# Mutating a minibinder against a Pseudomonas LTXXQ domain protein

Target, the LTXXQ domain protein: MRKTITALLLAMTLPTLAMAAPGGDHRPGGPGPGPRMFHELDLSKEQQRQVHKLMGEQRKNDRELTQRYLDKLPEADKKALQSERKASRDKQQSAIRAVLTPEQQKTFDEQVAKMKERKADREAFEAWKAEHKKAG

Starting binder: SDMLEDSVDAAIEEFEEIAKDPENVTDLVIDDFMGLAFEYMEIAFEEGDEELLEKLIKFLMFLYGYSN

All structures and changes in binding described here are computed predictions, not measurements.

## Design 1: Ile43Ser and Gly65Asn

Problem: The starting binder is our reference until a design improves on it. Its Ile43 rests against target Pro35, Arg36 and His39, while Gly65 grazes target Val112, Met115, Lys116 and Lys119. Does the Ile43Ser/Gly65Asn variant show enhanced predicted affinity?

Solution: No, diminished. Asn65 hydrogen-bonds to target Gln93, but Ser43 makes no lasting contact and the binder shifts. Serine is probably too small to cover the patch that isoleucine occupies.

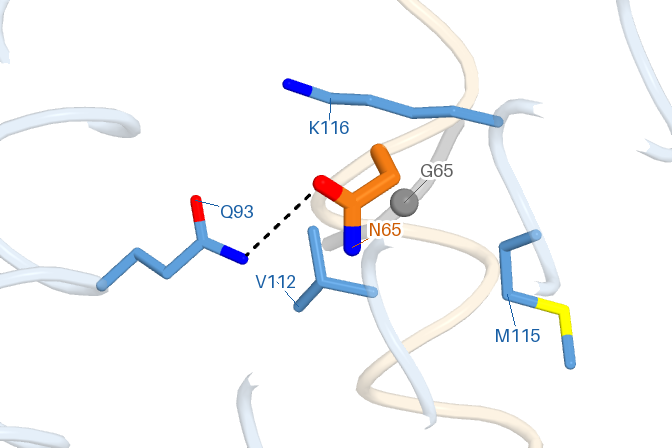
Gly65Asn, with the old residue gray, the new one orange and target Gln93, Val112, Met115 and Lys116 blue. Each close-up shows one of several predicted models, with close polar atoms joined by dashes; the text counts only contacts that most of the models share.

## Design 2: Ala10Leu and Phe62Thr

Problem: Ala10, in the binder's first helix, touches target His52; Phe62, in its third, touches target Met115. Do Ala10Leu and Phe62Thr undermine what the reference already does well?

Solution: No, they are predicted to build on it, and this becomes the reference. Leu10 reaches target Arg49 as well as His52, binder Glu14 gains a hydrogen bond to that histidine, and Thr62 keeps the methionine contact. Fuller packing around His52 may help, though either mutation could be responsible.

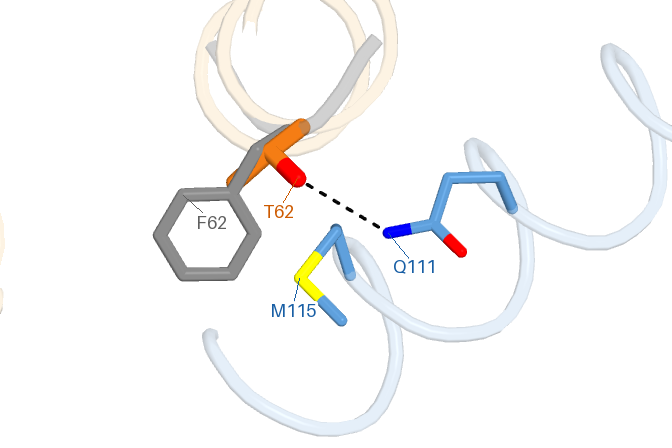
Phe62Thr beside target Gln111 and Met115.

## Design 3: Met3Asp and Gly65Met

Problem: Met3 lies against target His39, Asp42 and Leu43, while Gly65 hardly reaches the target. Do Met3Asp and Gly65Met strengthen or weaken the modelled complex?

Solution: They do neither. Asp3 puts a negative charge near target Asp42, while Met65 meets target Gln111, Val112 and Met115. Repulsion and added packing may cancel.

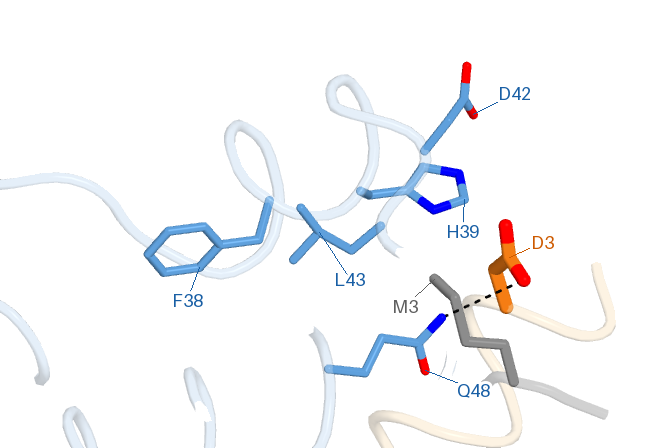
Met3Asp near target His39, Asp42, Leu43 and Gln48.

## Design 4: Leu36Glu and Tyr66Phe

Problem: Leu36, in the binder's middle helix, contacts target Pro35 and Arg59; Tyr66 contacts target Lys119. Does the Leu36Glu/Tyr66Phe variant show enhanced predicted affinity over the reference?

Solution: No, diminished. Glu36 forms a salt bridge with Arg59 but leaves Pro35, and binder Asp32 loses its Arg59 contact. Phe66 preserves the tyrosine's contacts, so the likelier cost is lost nonpolar packing at position 36.

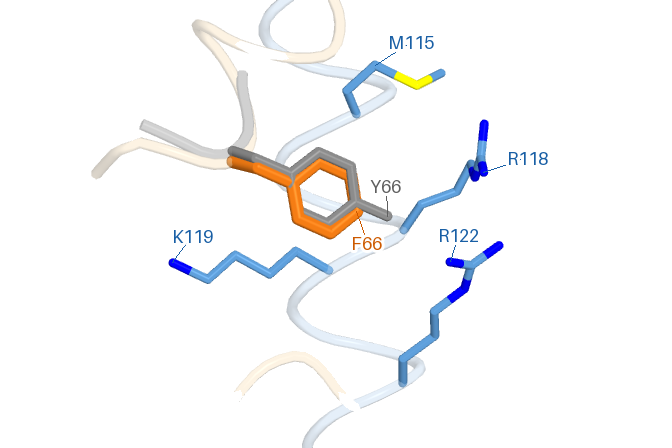
Tyr66Phe near target Met115, Arg118, Lys119 and Arg122.

## Design 5: Ser1Asn and Leu28Asp

Problem: Ser1 brushes target His39, and Leu28 nestles against target Arg63, Thr66 and Gln67. Do Ser1Asn and Leu28Asp undermine the reference's predicted binding?

Solution: Yes, they undermine it. Asn1 stays peripheral. Asp28 pairs with target Arg85 but gives up Thr66 and Gln67. Again, a new salt bridge seems a poor exchange for a well-seated leucine.

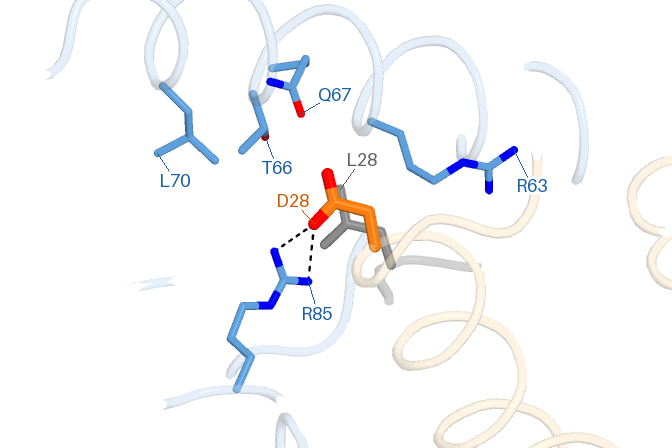
Leu28Asp among target Arg63, Thr66, Gln67 and Arg85.

## Design 6: Asp27Tyr and Phe45Tyr

Problem: Asp27 touches target Arg85 and forms a salt bridge with target Arg89; Phe45 touches target Thr6 and Leu10. Do Asp27Tyr and Phe45Tyr strengthen or weaken the complex?

Solution: Neither, the prediction says. Tyr27 loses the bridge but lies against target Leu81 and Arg85, and Tyr45 hydrogen-bonds to Thr6. These contacts may compensate for the missing charge pair.

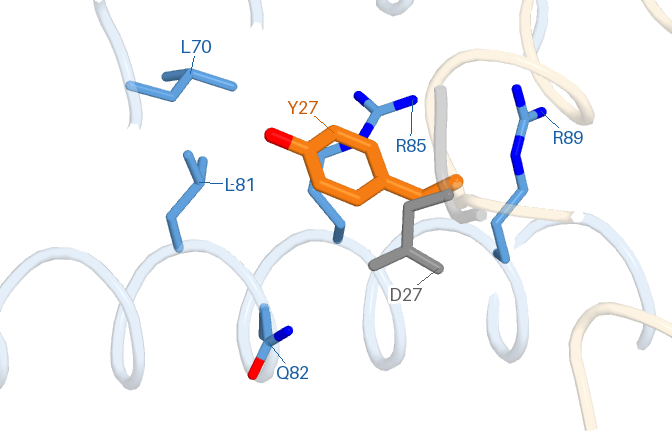
Asp27Tyr near target Leu81, Arg85 and Arg89.

## Design 7: Phe38Met and Met61Pro

Problem: Phe38 contacts target Thr13, and Met61, in the third helix, contacts target Phe108 and Gln111. Does the Phe38Met/Met61Pro variant show enhanced predicted affinity?

Solution: Yes, enhanced, and both mutations join the reference. Binder Met38 and Met41 now touch target Met12, while Pro61 keeps its position's partners and adds target Val112. Proline usually strains a helix, but its compact ring may fit this surface well. The two mutations' contributions cannot be separated.

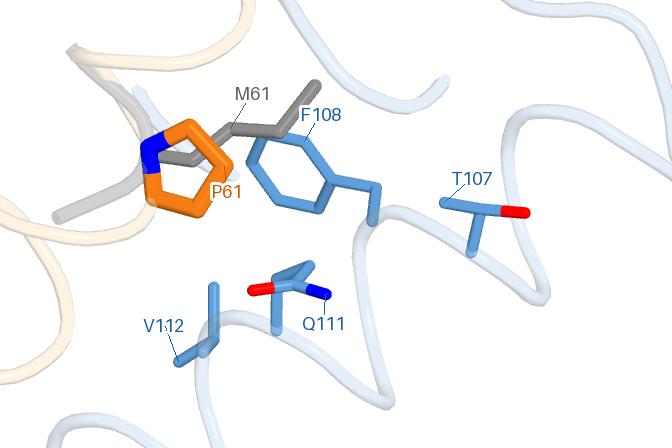
Met61Pro beside target Thr107, Phe108, Gln111 and Val112.

## Design 8: Ile43Met and Tyr64Met

Problem: Ile43 covers target Pro35, Arg36 and His39. Tyr64 hydrogen-bonds to target Gln92 and touches target Gln93, Ile96 and Phe108. Do Ile43Met and Tyr64Met undermine the reference's predicted binding?

Solution: No, the design keeps pace. Met43 retains Arg36 and His39; Met64 loses the hydrogen bond and lies on target Arg89 and Gln93. Binder Met34 and Met38 pick up Gln92 and Ile96 respectively, perhaps filling in for the tyrosine.

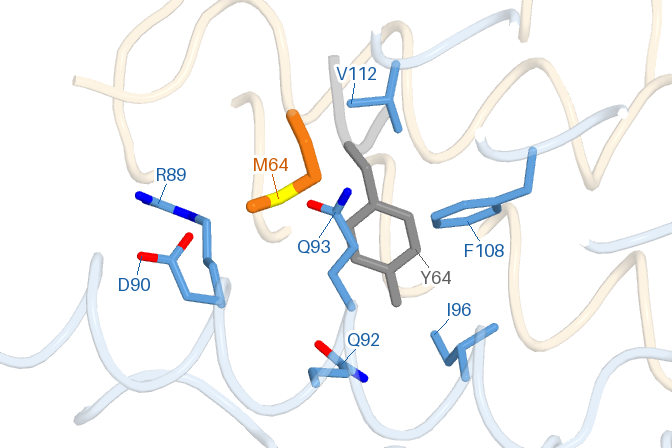
Tyr64Met among target Arg89, Gln92, Gln93, Ile96 and Phe108.

## Design 9: Gly65Ala and Ser67Ala

Problem: Gly65 skims the target around Met115, and Ser67, in the binder's tail, touches target Arg89. Do Gly65Ala and Ser67Ala strengthen or weaken the modelled complex?

Solution: They do neither. Ala65 settles against target Met115 and Lys116, but Ala67 scarcely reaches Arg89, and binder Tyr66 loses hydrogen bonds to target Arg118 and Lys119. Gains and losses plausibly balance.

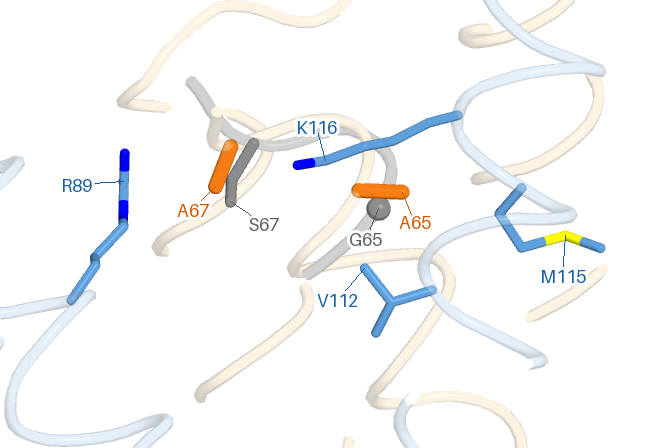
Gly65Ala and Ser67Ala with target Arg89, Val112, Met115 and Lys116.

## Design 10: Ile43Met and Gly65Ala

Problem: The reference still has Ile43 on target Pro35, Arg36 and His39, and Gly65 in only glancing contact. Does the Ile43Met/Gly65Ala variant show enhanced predicted affinity?

Solution: No, comparable. Met43 covers the same patch, and Ala65 again meets target Met115 and Lys116 while binder Tyr66 leaves target Arg118. Both mutations appear tolerated, without a joint benefit.

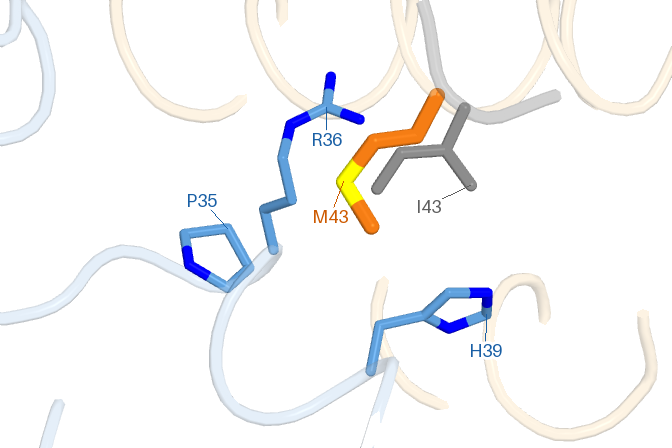
Ile43Met beside target Pro35, Arg36 and His39.

## Design 11: Lys20Tyr and Asp32Asn

Problem: Lys20 grazes target Arg122 and Glu126. Asp32 lies against target Arg59 and Arg63, forming a salt bridge with the latter. Do Lys20Tyr and Asp32Asn undermine what the reference does well?

Solution: No, predicted binding keeps pace. Tyr20 remains marginal, and Asn32 touches both arginines and hydrogen-bonds to Arg63. A neutral polar group of similar size apparently substitutes for the charge.

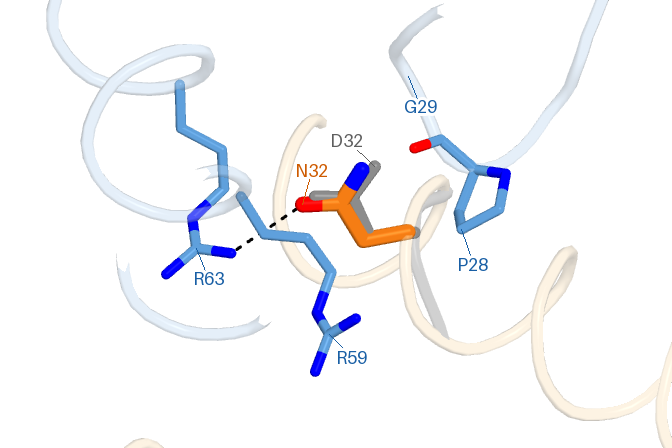
Asp32Asn near target Arg59 and Arg63.

## Design 12: Val29Thr and Ile30Asp

Problem: Early in the middle helix, Val29 touches target Arg63 and Ile30 touches target Arg89. Do Val29Thr and Ile30Asp strengthen or weaken the modelled complex?

Solution: They do neither. Thr29 nearly loses Arg63, while Asp30 adds a salt bridge to Arg89. That arginine already pairs with binder Asp27, so another acid may add little.

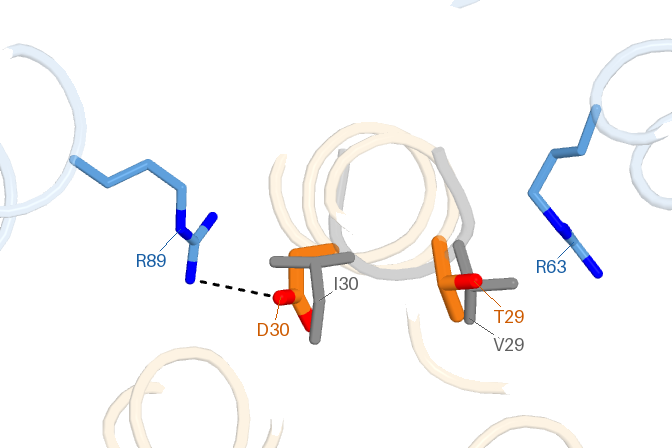
Val29Thr and Ile30Asp with target Arg63 and Arg89.

## Design 13: Glu16Val and Asp32Phe

Problem: Glu16 and Asp32 form salt bridges with target Arg118 and Arg63 respectively. Does the Glu16Val/Asp32Phe variant show enhanced predicted affinity over the reference?

Solution: No, greatly diminished. Both bridges vanish: Val16 has no stable partner, and Phe32 only brushes target Gly29, Arg59 and Arg63. Since asparagine is tolerated at position 32, the trouble may be a bulky ring that cannot hydrogen-bond to the arginines, though Val16 could contribute.

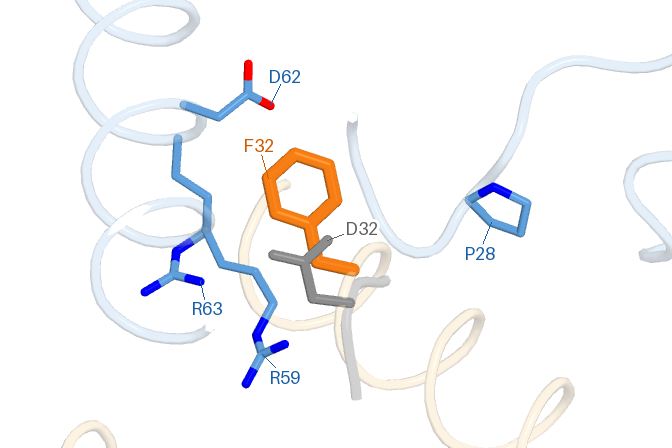
Asp32Phe near target Pro28, Arg59, Asp62 and Arg63.

## Design 14: Glu16Trp and Asp27Trp

Problem: Glu16 pairs with target Arg118, and Asp27 with target Arg89. Do Glu16Trp and Asp27Trp undermine the reference's predicted binding?

Solution: No, the design keeps pace. Trp16 lies against target Met115 and Arg118, and Trp27 against target Leu70 and Arg85. Broad aromatic contact seems able to replace these salt bridges, echoing tyrosine at position 27.

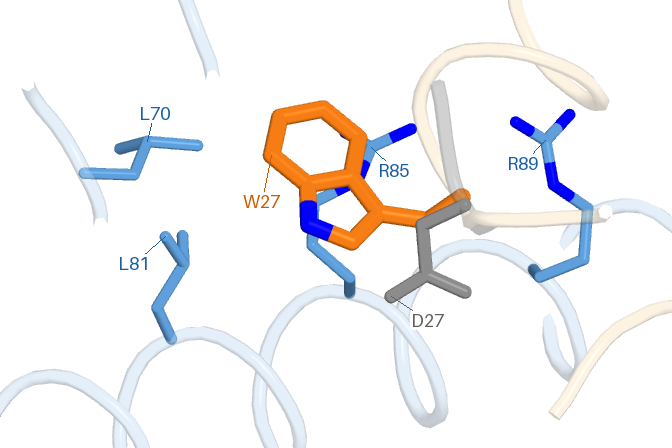
Asp27Trp among target Leu70, Leu81, Arg85 and Arg89.

## Design 15: Ile43Met and Leu60Ile

Problem: Ile43 sits on target Pro35, Arg36 and His39, and Leu60, in the third helix, on target Met12. Do Ile43Met and Leu60Ile strengthen or weaken the modelled complex?

Solution: They strengthen it, giving a new reference. Met43 keeps the same partners. Ile60 now meets target Ile96 and Phe108, binder Met38 also reaches Ile96, and binder Ile57 gains target Leu100 and Gln104. Earlier pairs containing Ile43Met bring no gain, which points toward hydrophobic packing around Ile60, although Leu60Ile is not tested alone.

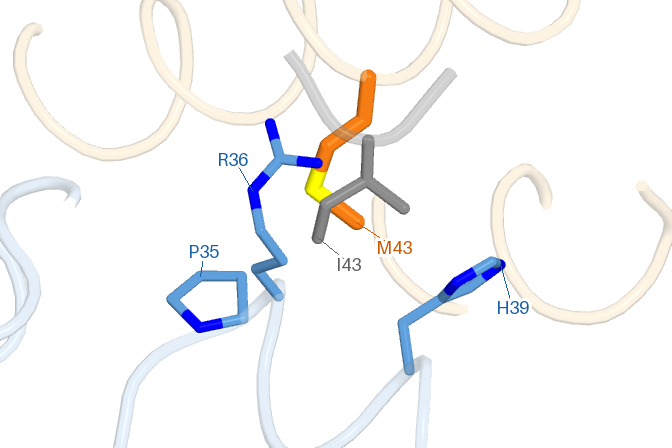
Ile43Met with target Pro35, Arg36 and His39.

## Design 16: Leu36Ile and Pro61Gly

Problem: Leu36 spans target Pro35 and Arg59, and Pro61 fits against target Phe108, Gln111 and Val112. Does the Leu36Ile/Pro61Gly variant show enhanced predicted affinity?

Solution: No, diminished. Ile36 loses Pro35, Gly61 hardly reaches the proline's partners, and binder Ile60 parts from target Ile96 and Phe108. Removing the ring probably loosens this cluster, and the lost Pro35 contact, also seen with Leu36Glu, may add to the cost.

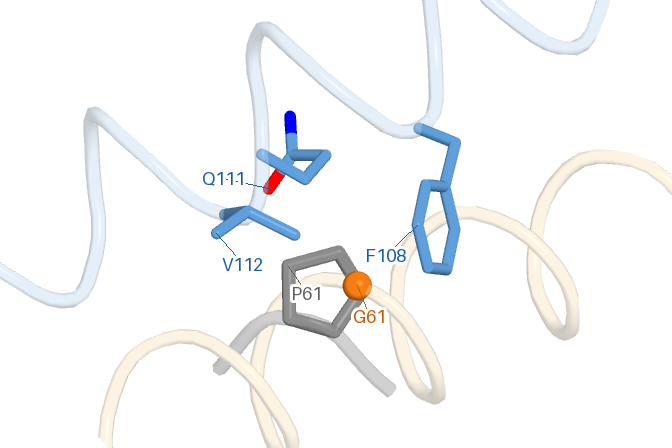
Pro61Gly beside target Phe108, Gln111 and Val112.

## Design 17: Val29Tyr and Glu39Val

Problem: Val29 touches target Arg63, and Glu39 touches target Pro35. Do Val29Tyr and Glu39Val undermine what the reference does well?

Solution: Yes, they are predicted to undermine it. Both contacts persist and Val39 adds target Pro28, so local packing does not explain the result. Farther away, binder Leu10 and Glu14 lose hydrogen bonds to target His52, a possible indirect cause.

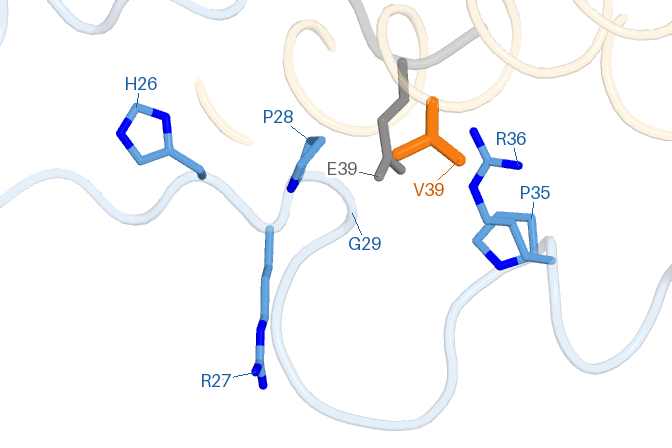
Glu39Val near target Pro28, Pro35 and Arg36.

## Design 18: Leu10Tyr and Pro61Met

Problem: Binder Leu10 rests on target His52, and Pro61 on target Phe108, Gln111 and Val112. Do Leu10Tyr and Pro61Met strengthen or weaken the modelled complex?

Solution: They weaken it greatly. Tyr10 adds target Gln48 and Arg49, and Met61 keeps the proline's partners, but the binder shifts. Its Glu14 leaves His52 and its Asp27 loses a salt bridge to target Arg85. The larger side chains may push it out of position.

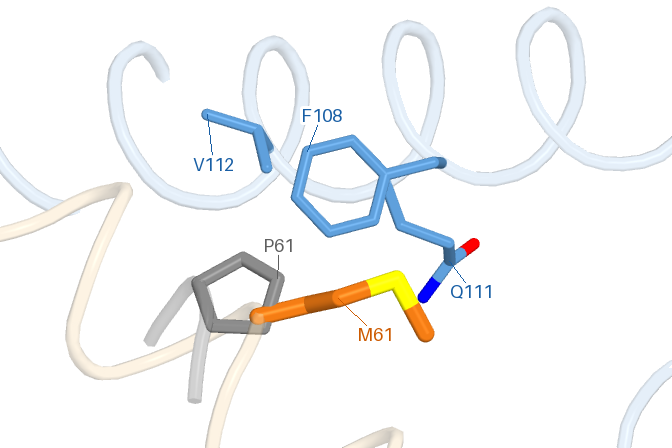
Pro61Met beside target Phe108, Gln111 and Val112.

## Design 19: Met34Asn and Ile57His

Problem: Met34 grazes target Gln92, while Ile57 sits among target Leu100, Gln104, Thr107 and Phe108. Does the Met34Asn/Ile57His variant show enhanced predicted affinity?

Solution: No, greatly diminished. Asn34 touches target Leu17, His57 finds no lasting partner, and the binder shifts, with its Met38 and Lys58 also losing contacts. A polar ring probably suits this largely hydrophobic patch poorly, though Asn34 may share the blame.

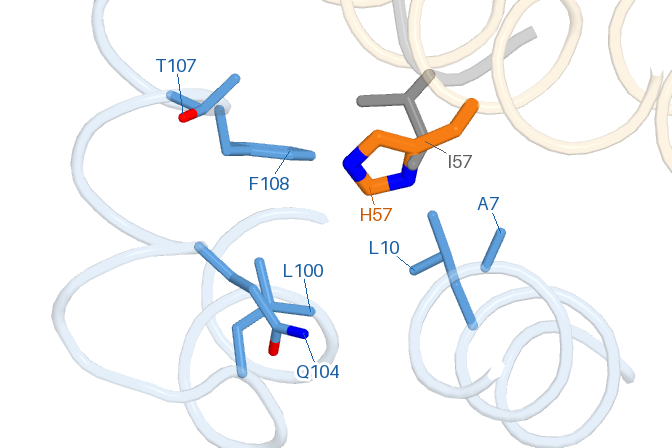
Ile57His near target Leu100, Gln104, Thr107 and Phe108.

## The final design and what the predictions favor

Design 15 is the best overall and is predicted to bind far better than the start, with a confidently modelled interface. It carries Ala10Leu, Phe38Met, Ile43Met, Leu60Ile, Met61Pro and Phe62Thr.

Final binder: SDMLEDSVDLAIEEFEEIAKDPENVTDLVIDDFMGLAMEYMEMAFEEGDEELLEKLIKFIPTLYGYSN

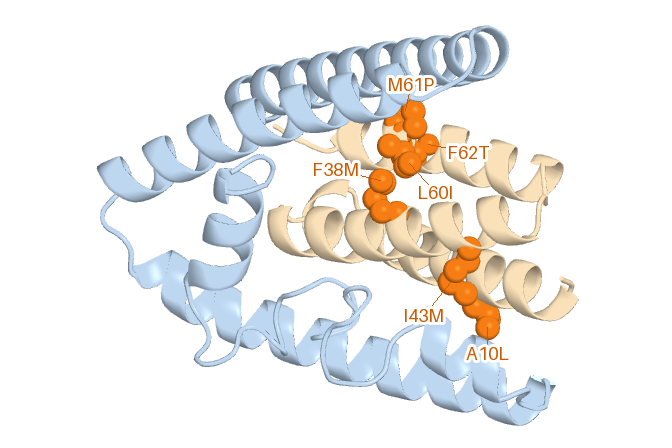
The final complex, with the target pale blue, the binder pale orange and side chains that differ from the start as orange spheres.

Because the mutations come in pairs, preferences at single positions are inferences. The predictions favor compact nonpolar side chains on the binder's third helix: Ile57, Ile60 and Pro61, joined by Met38 from the middle helix, cover target Ile96, Leu100, Phe108 and Val112. They also favor leucine at binder position 10 against target His52, at 28 against target Thr66 and Gln67, and at 36 against target Pro35. Position 43 takes methionine or isoleucine beside target Pro35, Arg36 and His39.

Around this packing, acids meet the target's basic residues: binder Asp6 with target Lys45, Glu14 with Arg59, Asp32 with Arg63, Asp27 and Asp31 with Arg89, and Glu42 and Glu46 with Arg36. Position 32 appears to need a small polar side chain, charged or not, whereas position 27 also accepts aromatic rings.

The predictions disfavor trading well-packed leucines for salt bridges, shrinking position 43 to serine or 61 to glycine, placing histidine at 57, and putting bulky rings at 10 or 32.